A binder for this site has to cover helical surfaces where acidic and basic side chains lie among small nonpolar patches, and burying a charge without a partner is costly. The target is an Inhibitor of growth protein N-terminal histone-binding domain-containing protein from Pancrustacea.

Target sequence, possibly a single domain: MLNQAAVEALYSATYVENYLDCVENLPDDLQRHLSRMRELDVSYQAYLKELEAGQQALLGILGGSSGSNQRKRALLRKVQTMLIAAQEVGDEKLQVVQAVQDLIENKSRQLDLDYRNLASV

Starting antibody Fv: VH: EVQLVESGGDLVKPGGSLKLSCAASGFALRYFYMSWVRQTPDKRLEWVATIDKSDDDTYYPDSVKGRFTISRDNAKNTLYLQMSSLKSEDSAMYYCARADAPPFSAFAYWGQGTLVTVSA VL: DIVMTQSPSSLTVTAGEKVTMSCTSSQSEDQSDDLIDYLTWYQQKPGQPPKVLIYWDNVRASGVPDRFTGSGSGTDFTLTISSVQAEDLAVYYCQNHADNTVTFGGGTKLELK

A model of the two together, with the target as the first chain:
């Protein structure tokens, strides 16, 4: 059996090693998620720009100025397609947020477990 | 900054084959409808291919259907146009273009083009 | 398949003049249920790729001056430049979309005297 001082030293060394591992790797993992978020934002802003243009076109049609019923249906379908695409990008953005939250929570949980092991010695 | 850079244009004989590439930067190809548009020597613009953001659907005019294949590699962020059975009327400047909204609203970004010449 | 006919093929004008050019679709009102998309106008300056000016018939793209106006409906469409500037010298193309196909007009070349 290891004496109390040897057990405390072992747990302290393990905790410090895990802590250093956590903080060394976290910036790279986080940057990867943030880069993905930035790419999603580019796509999202492009869809919002086209939705704004579609809104302006819809206002023109509702003013009774132009277009057959076929063109009105084409515009509505295009706007609907863009809304669905924007929602899909929004869903991916939420998945990235969840991944970042999970990353931080998992690292925190691991450090809490190591700390509890140290304190119980 | 969005950039599209075409390459692979060359002089080829009738009946030959050629593969064009378009390197994209500043955005991920998988989120956009991507197209090839060519400009013939008489300055007419002609659409030649579109690939949707899901990779499931491709679209071509009758003039090139069966001869041209659009594809992309999302990992390399590169769009391709495989051309076969080339004819003299295929001689043009070939542009890579990105549509800002599905399914084909407008081509908001264009590359500088790559020249294809088909002659005996 | 849609044919887009632009007229005139070229225009020569004095700076500050109002310019009007047209784009006509070959599709009749008797179309099937196939969707005819809204019209897009492009500007192409020498040695450059085309640039979007107007899309969805009459919506100006970001950064496009107010002097550019798109109008029209059905098969007949018009691009108007209210007061031509030197930087407006270009070829202008219209574009339509139907049945998963894209068709360009033949272009209108704008020149200054």
């Amino acid at each position: 059996m290891l004496n109390q001082a040897a057990v405390e030293a072992l747990y302290s060394a393990t905790y410090v090693e895990n802590y250093l591992d956590c903080v060394e790797n976290l910036p790279d993992d986080l940057q990867r998620h943030l880069s993905r978020m930035r790419e999603l934002d580019v796509s999202y802003q492009a869809y919002l720009k086209e939705l704004e243009a579609g809104q302006q076109a819809l206002l023109g049609i509702l003013g009774g100025s132009s277009g057959s019923n076929q063109r009105k249906r084409a515009l509505l379908r295009k706007v609907q397609t863009m809304l669905i695409a924007a929602q899909e990008v929004g869903d991916e953005k939420l998945q990235v947020v969840q991944a970042v939250q999970d990353l931080i929570e998992n690292k925190s949980r691991q450090l809490d477990l190591d700390y509890r092991n140290l304190a119980s010695v | 900054e969005v950039q599209l850079v075409e390459s692979g244009g060359d002089l080829v004989k009738p009946g030959g084959s050629l593969k064009l590439s378009c390197a994209a930067s500043g955005f991920a190809l998988r989120y956009f409808y991507m197209s090839w548009v060519r400009q013939t020597p008489d300055k007419r613009l002609e659409w030649v291919a579109t690939i949707d953001k899901s990779d499931d659907d491709t679209y071509y005019p009758d003039s090139v259907k069966g001869r041209f294949t659009i594809s992309r590699d999302n990992a390399k962020n590169t769009l391709y146009l495989q051309m076969s059975s080339l004819k003299s009327e295929d001689s043009a400047m070939y542009y890579c273009a990105r549509a800002d909204a599905p399914p084909f609203s407008a081509f908001a970004y264009w590359g500088q083009g790559t020249l294809v010449t088909v002659s005996a | 398949d849609i044919v887009m006919t632009q007229s005139p093929s070229s225009l020569t004008v004095t700076a500050g003049e109002k310019v009007t050019m047209s784009c006509t679709s070959s599709q009749s009102e008797d179309q099937s249920d196939d969707l005819i998309d809204y019209l897009t106008w492009y500007q192409q300056k020498p040695g450059q790729p085309p640039k979007v000016l107007i899309y969805w018939d009459n919506v100006r793209a970001s950064g496009v001056p107010d002097r550019f106006t798109g109008s029209g409906s059905g098969t007949d469409f018009t691009l108007t430049i209210s007061s031509v500037q030197a930087e407006d010298l270009a070829v202008y193309y219209c574009q339509n979309h139907a049945d998963n196909t894209v068709t360009f007009g033949g272009g209108t070349k704008l020149e200054l005297k």

All structures and outcomes here are computed, so read every binding effect as a prediction. H: and L: mark the heavy and light chains, each numbered sequentially, and target residues have no prefix. Each step starts from the best design so far, the parent sequence.

## Step 1: L:Y55R

The L:Y55R variant is predicted to bind more tightly than the starting design. This framework tyrosine rests against E50 and A53, whereas arginine forms a salt bridge with E50. Giving that carboxylate a countercharge probably explains the gain, and the replacement is kept.

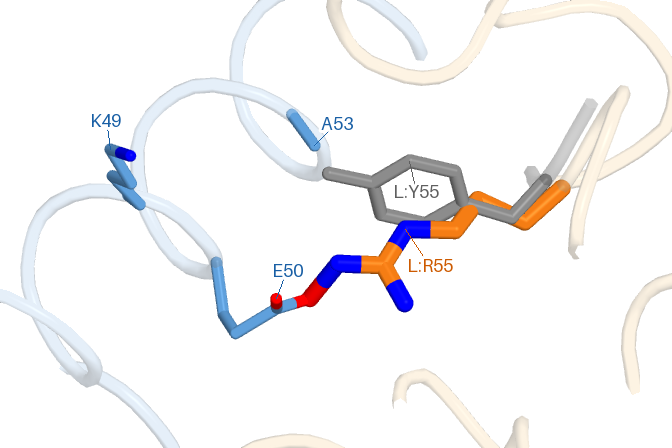
L:Y55R near K49, E50 and A53, with the old side chain gray, the new one orange and target residues blue. In every panel, a dashed line is a polar contact in that particular model; the description keeps to bonds found in a majority of the models.

## Step 2: H:A101T, H:P103F

With H:A101T and H:P103F in CDR-H3, modelled binding tightens. Threonine stays against E50 and trades alanine's Y47 contact for M82. Phenylalanine meets K78, T81 and M82 as proline does, perhaps burying more surface. Either could be responsible, and both go forward.

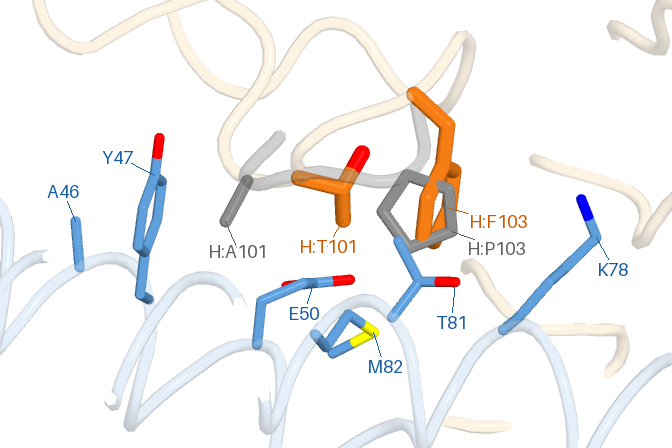
H:A101T and H:P103F with Y47, E50, K78, T81 and M82.

## Step 3: H:D100Q, H:P102E, L:A61E

After H:D100Q, H:P102E and L:A61E, the computed interface is more stable. In CDR-H3, glutamine removes a negative charge beside E50 and hydrogen-bonds to the A46 backbone. H:E102 gives up proline's contacts with M82 and A85 but hydrogen-bonds to Y47. In CDR-L2, L:E61 pairs with K49, where alanine has no lasting contact. All three make chemical sense, though their shares are unknown, and all join the parent sequence.

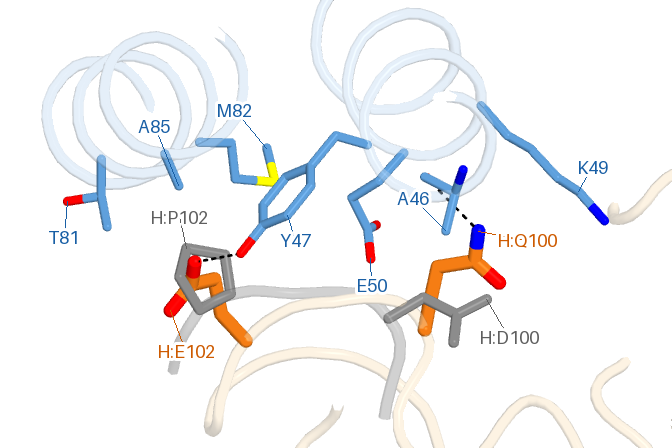
H:D100Q and H:P102E with A46, Y47, E50 and T81.

## Step 4: H:R98F, H:F104L, L:D34Q

Together, H:R98F, H:F104L and L:D34Q are predicted to be very detrimental. In the parent sequence, H:F104 now covers K78, T81 and M82, H:R98 grazes V42 and A46, and L:D34 pairs with R77. None of the new side chains holds a contact, and the binder shifts on the target. The set is discarded.

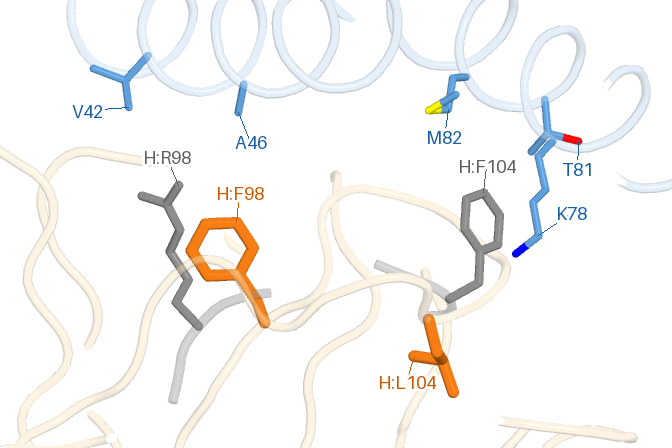
H:R98F and H:F104L with V42, A46, K78, T81 and M82.

## Step 5: H:G26I

The expected effect of H:G26I is much weaker binding. Either residue only brushes V42, so the contacts do not explain it. CDR-H1 may need a backbone conformation that favors glycine, which stays.

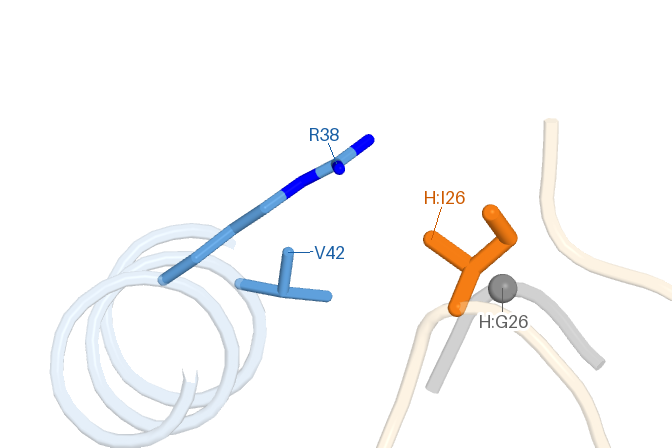
H:G26I near R38 and V42.

## Step 6: H:T101P

The H:T101P variant is modelled as binding less tightly than the parent sequence. Proline still lies against A46 and Y47 but cannot donate threonine's hydrogen bond to E50. Nearby, H:Q100 loses its bond to A46 and H:F104 leaves K78 and T81, suggesting a rearranged loop. Threonine is retained.

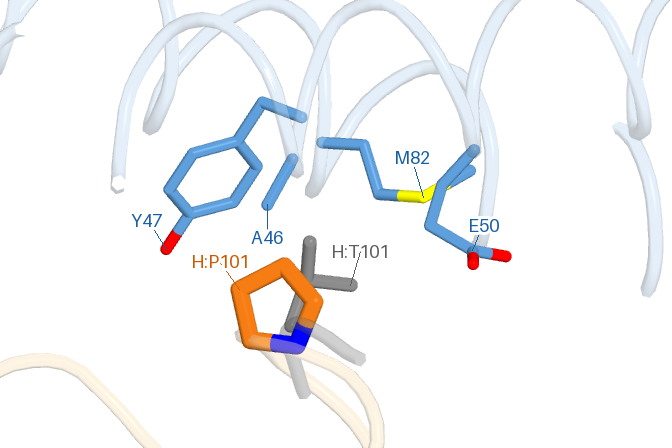
H:T101P with A46, Y47, E50 and M82.

## Step 7: H:E102D, L:V59D

Once H:E102D and L:V59D are introduced, predicted binding is far looser. The shorter H:D102 pairs with K78 instead of bonding to Y47. In CDR-L2, aspartate largely abandons valine's seat on A53, Q56 and A57, a surface that offers no countercharge. The new salt bridge apparently cannot cover these losses, and neither replacement is kept.

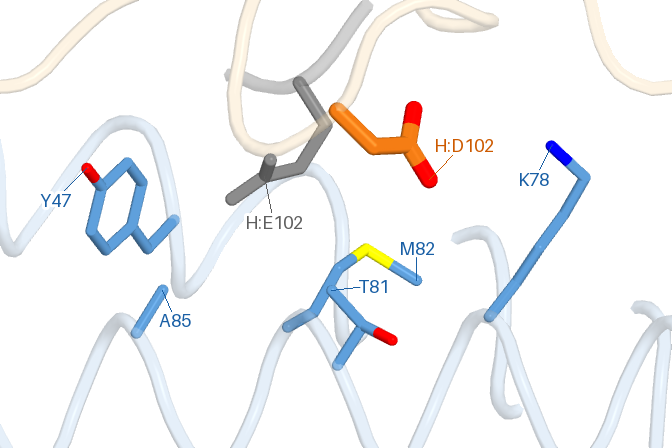
H:E102D with Y47, K78 and T81.

## Step 8: H:A28Y, L:D57E

The modelled interface after H:A28Y and L:D57E is much less stable. Tyrosine adds a hydrogen bond from CDR-H1 to E39, and glutamate preserves the CDR-L2 salt bridge to R71. L:I36 does lose touch with R71, but that hardly explains so large a drop. Both are set aside.

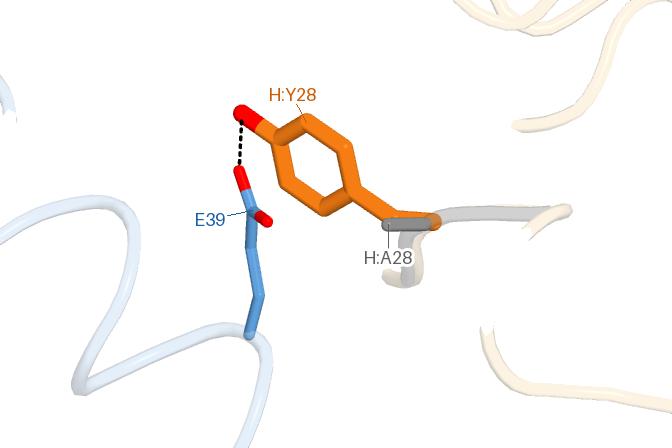
H:A28Y beside E39.

## Step 9: H:F32L, H:S105L, L:R55K

The combination of H:F32L, H:S105L and L:R55K is expected to harm binding severely. H:F32 spans V42, S43 and A46, while leucine reaches only V42. H:L105 cannot make serine's hydrogen bond to E50, although L:K55 keeps its salt bridge there. Reduced packing is a plausible cause, but it is not isolated. The parent sequence stands.

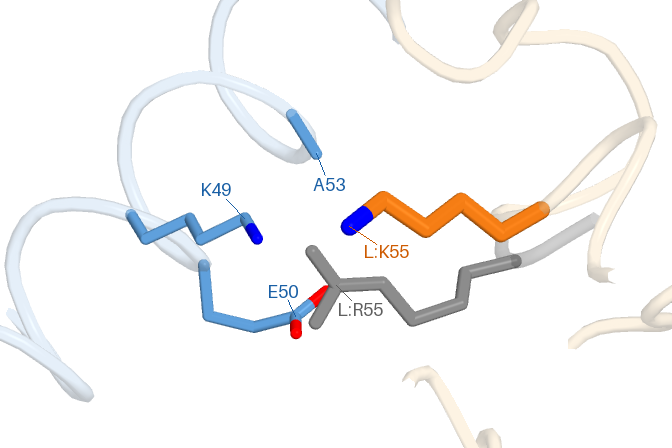
L:R55K with K49, E50 and A53.

## Step 10: H:A28M, H:Y31V, H:F32Y

The computed effect of H:A28M, H:Y31V and H:F32Y is far weaker binding. Methionine touches E39 as alanine does, but valine loses the hold of H:Y31 on E39 and L40, and H:Y32 finds no stable contact. CDR-H1 appears to lose much of its grip, and the original loop stays.

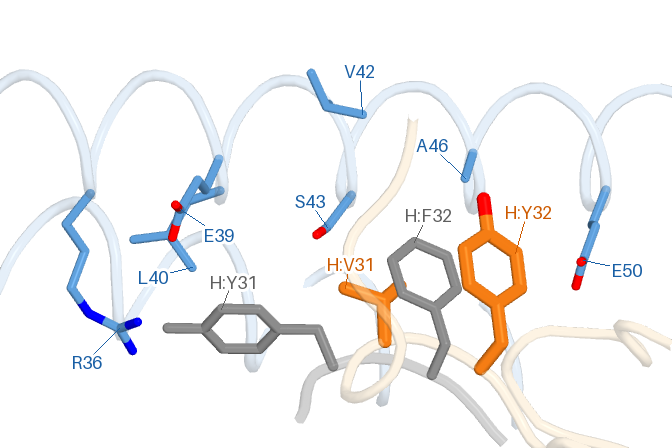
H:Y31V and H:F32Y with E39, L40, V42, S43 and A46.

## Step 11: L:D34E, L:E61D

The variant with L:D34E and L:E61D is predicted to bind about as tightly as the parent sequence. Both charges survive, but their respective salt bridges to R77 and K49 do not. These pairs may be worth little because water competes for them. With no gain, neither replacement goes forward.

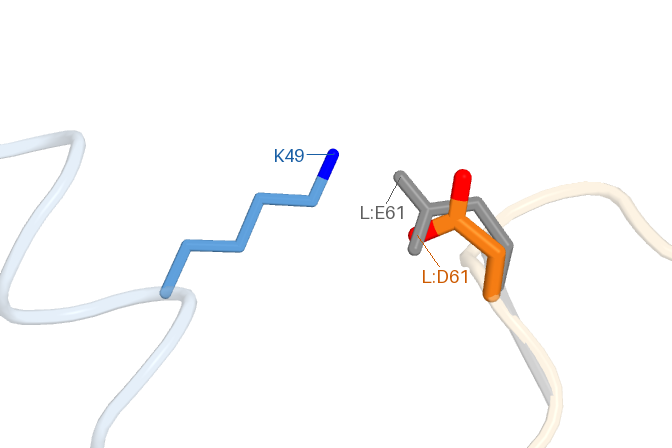
L:E61D beside K49.

## Step 12: L:I36V, L:Y38F

With L:I36V and L:Y38F in CDR-L1, the Fv is expected to bind much as before. Valine preserves the packing against Q70, R71 and A74 and the backbone hydrogen bond to K78. Phenylalanine loses the I61 contact and the bond to the R71 backbone but picks up A74 and K78, possibly an even trade. The parent sequence is unchanged.

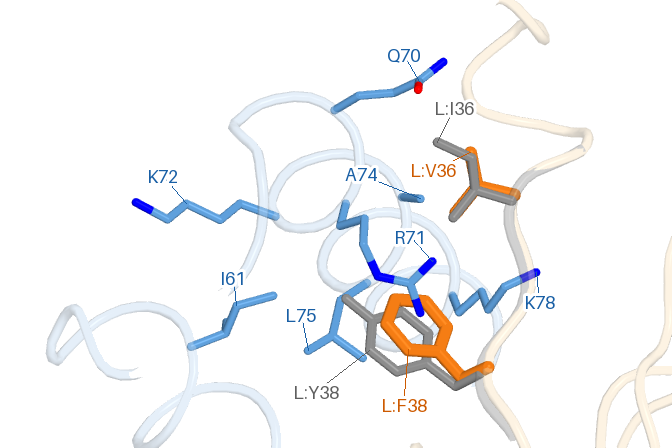
L:I36V and L:Y38F with I61, Q70, R71, A74, L75 and K78.

## Step 13: H:F27Y, H:R98F, L:D33N

After H:F27Y, H:R98F and L:D33N, the predicted interface is far less stable. H:Y27 settles against V42, but H:F98 makes no lasting contact, and the neutral L:N33 loses the salt bridge to R73. H:R98F also appears in step 4, which makes it suspect, though it is not tested alone. All three are dropped.

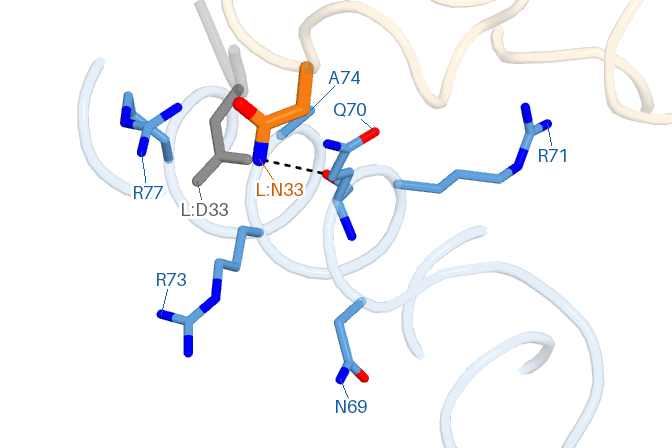
L:D33N with Q70, R73 and R77.

## Step 14: H:F32Y

On its own, H:F32Y is predicted to be strongly detrimental. With only a hydroxyl added, the ring merely skims V42, S43 and A46, and H:Q100 loses its bond to A46. The site probably cannot accommodate a polar tip, which could also account for much of step 10. Phenylalanine stays.

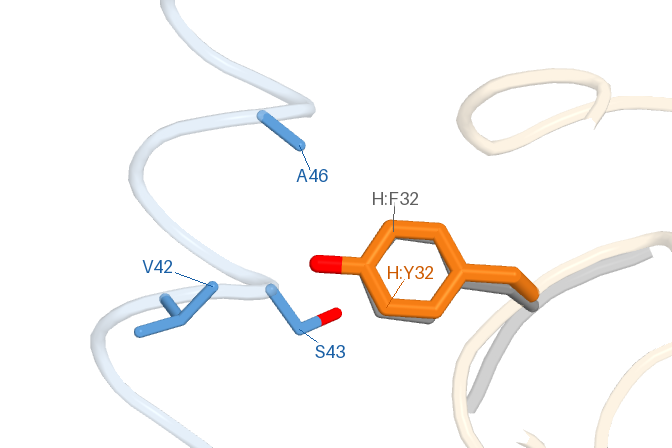
H:F32Y with V42, S43 and A46.

## Step 15: H:F32R

The modelled effect of H:F32R is that binding gets much weaker. Arginine makes only glancing contact with V42, S43 and A46, and the bond from H:Q100 to A46 disappears again. A flexible, charged side chain seems a poor substitute for a flat ring on this uncharged patch, and it is not kept.

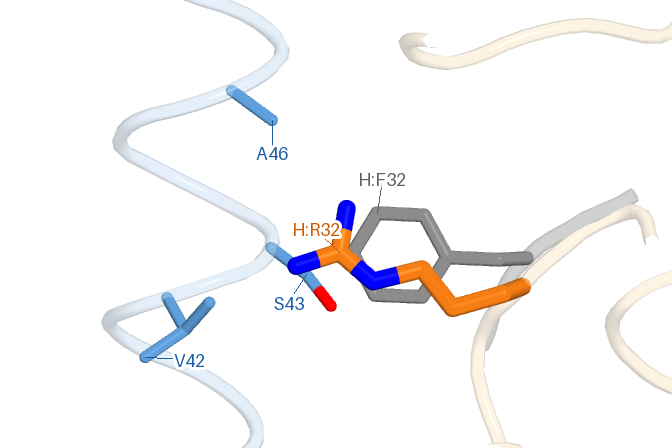
H:F32R with V42, S43 and A46.

## Step 16: H:Q100N, H:F104Q

The variant carrying H:Q100N and H:F104Q is computed to bind far less tightly. Asparagine still bonds to the A46 backbone but no longer lies against E50. H:Q104 exchanges the ring's coverage of K78, T81 and M82 for a hydrogen bond to K78, and H:E102 lets go of Y47. Lost nonpolar burial likely contributes, and the pair is discarded.

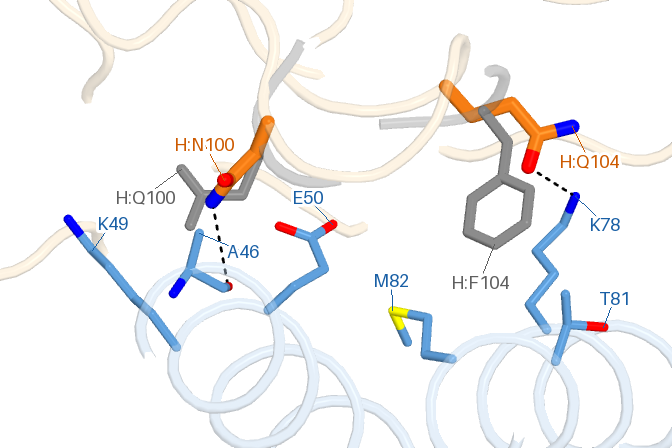
H:Q100N and H:F104Q with A46, E50, K78, T81 and M82.

## Step 17: H:A28L, H:K53R, L:D30I

Once H:A28L, H:K53R and L:D30I are made, predicted binding is much looser. Leucine keeps the E39 contact, arginine adds a salt bridge from CDR-H2 to E88, and isoleucine loses a faint contact with Q70. The damage may be indirect, since H:F32 leaves V42 and H:E102 leaves Y47. None is retained.

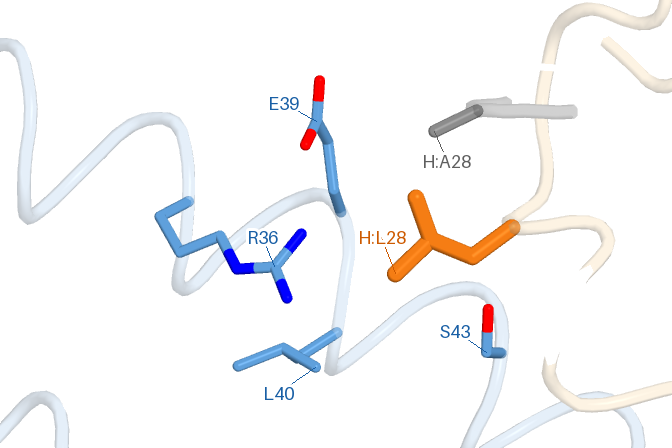
H:A28L with R36, E39, L40 and S43.

## What the target wants

The best design comes from step 3 and carries L:Y55R, L:A61E, H:D100Q, H:A101T, H:P102E and H:P103F. It is predicted to bind far better than the start, with a confidently modelled interface.

Final sequence: VH: EVQLVESGGDLVKPGGSLKLSCAASGFALRYFYMSWVRQTPDKRLEWVATIDKSDDDTYYPDSVKGRFTISRDNAKNTLYLQMSSLKSEDSAMYYCARAQTEFFSAFAYWGQGTLVTVSA VL: DIVMTQSPSSLTVTAGEKVTMSCTSSQSEDQSDDLIDYLTWYQQKPGQPPKVLIRWDNVRESGVPDRFTGSGSGTDFTLTISSVQAEDLAVYYCQNHADNTVTFGGGTKLELK

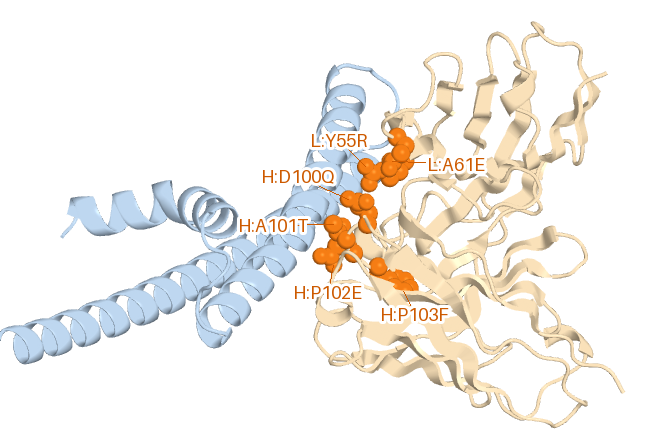
The whole final complex, with the target pale blue, the binder pale orange and side chains that differ from the start as orange spheres.

The predictions favor a positive charge and hydrogen-bond donors around E50, supplied by L:R55, H:T101 and L:W56. Beside them, they favor a neutral H:Q100 bonded to the A46 backbone and an H:E102 long enough to reach Y47, though both are tested only in combinations.

Rings provide much of the packing. The clearest preference is for phenylalanine at H:F32, over V42, S43 and A46. H:Y31 on E39 and L40, H:F104 on K78, T81 and M82, and the small nonpolar L:V59 also look worth keeping, while the broadly engaged L:W56 is never varied. Light-chain acids complement R71, R73, R77 and K49, although the last two pairings appear dispensable, and L:I36 and L:Y38 tolerate a conservative double replacement.

The models argue against tyrosine or arginine at H:F32, proline at H:T101 and isoleucine at H:G26. They also disfavor gaining a hydrogen bond or salt bridge at the expense of this design's established packing.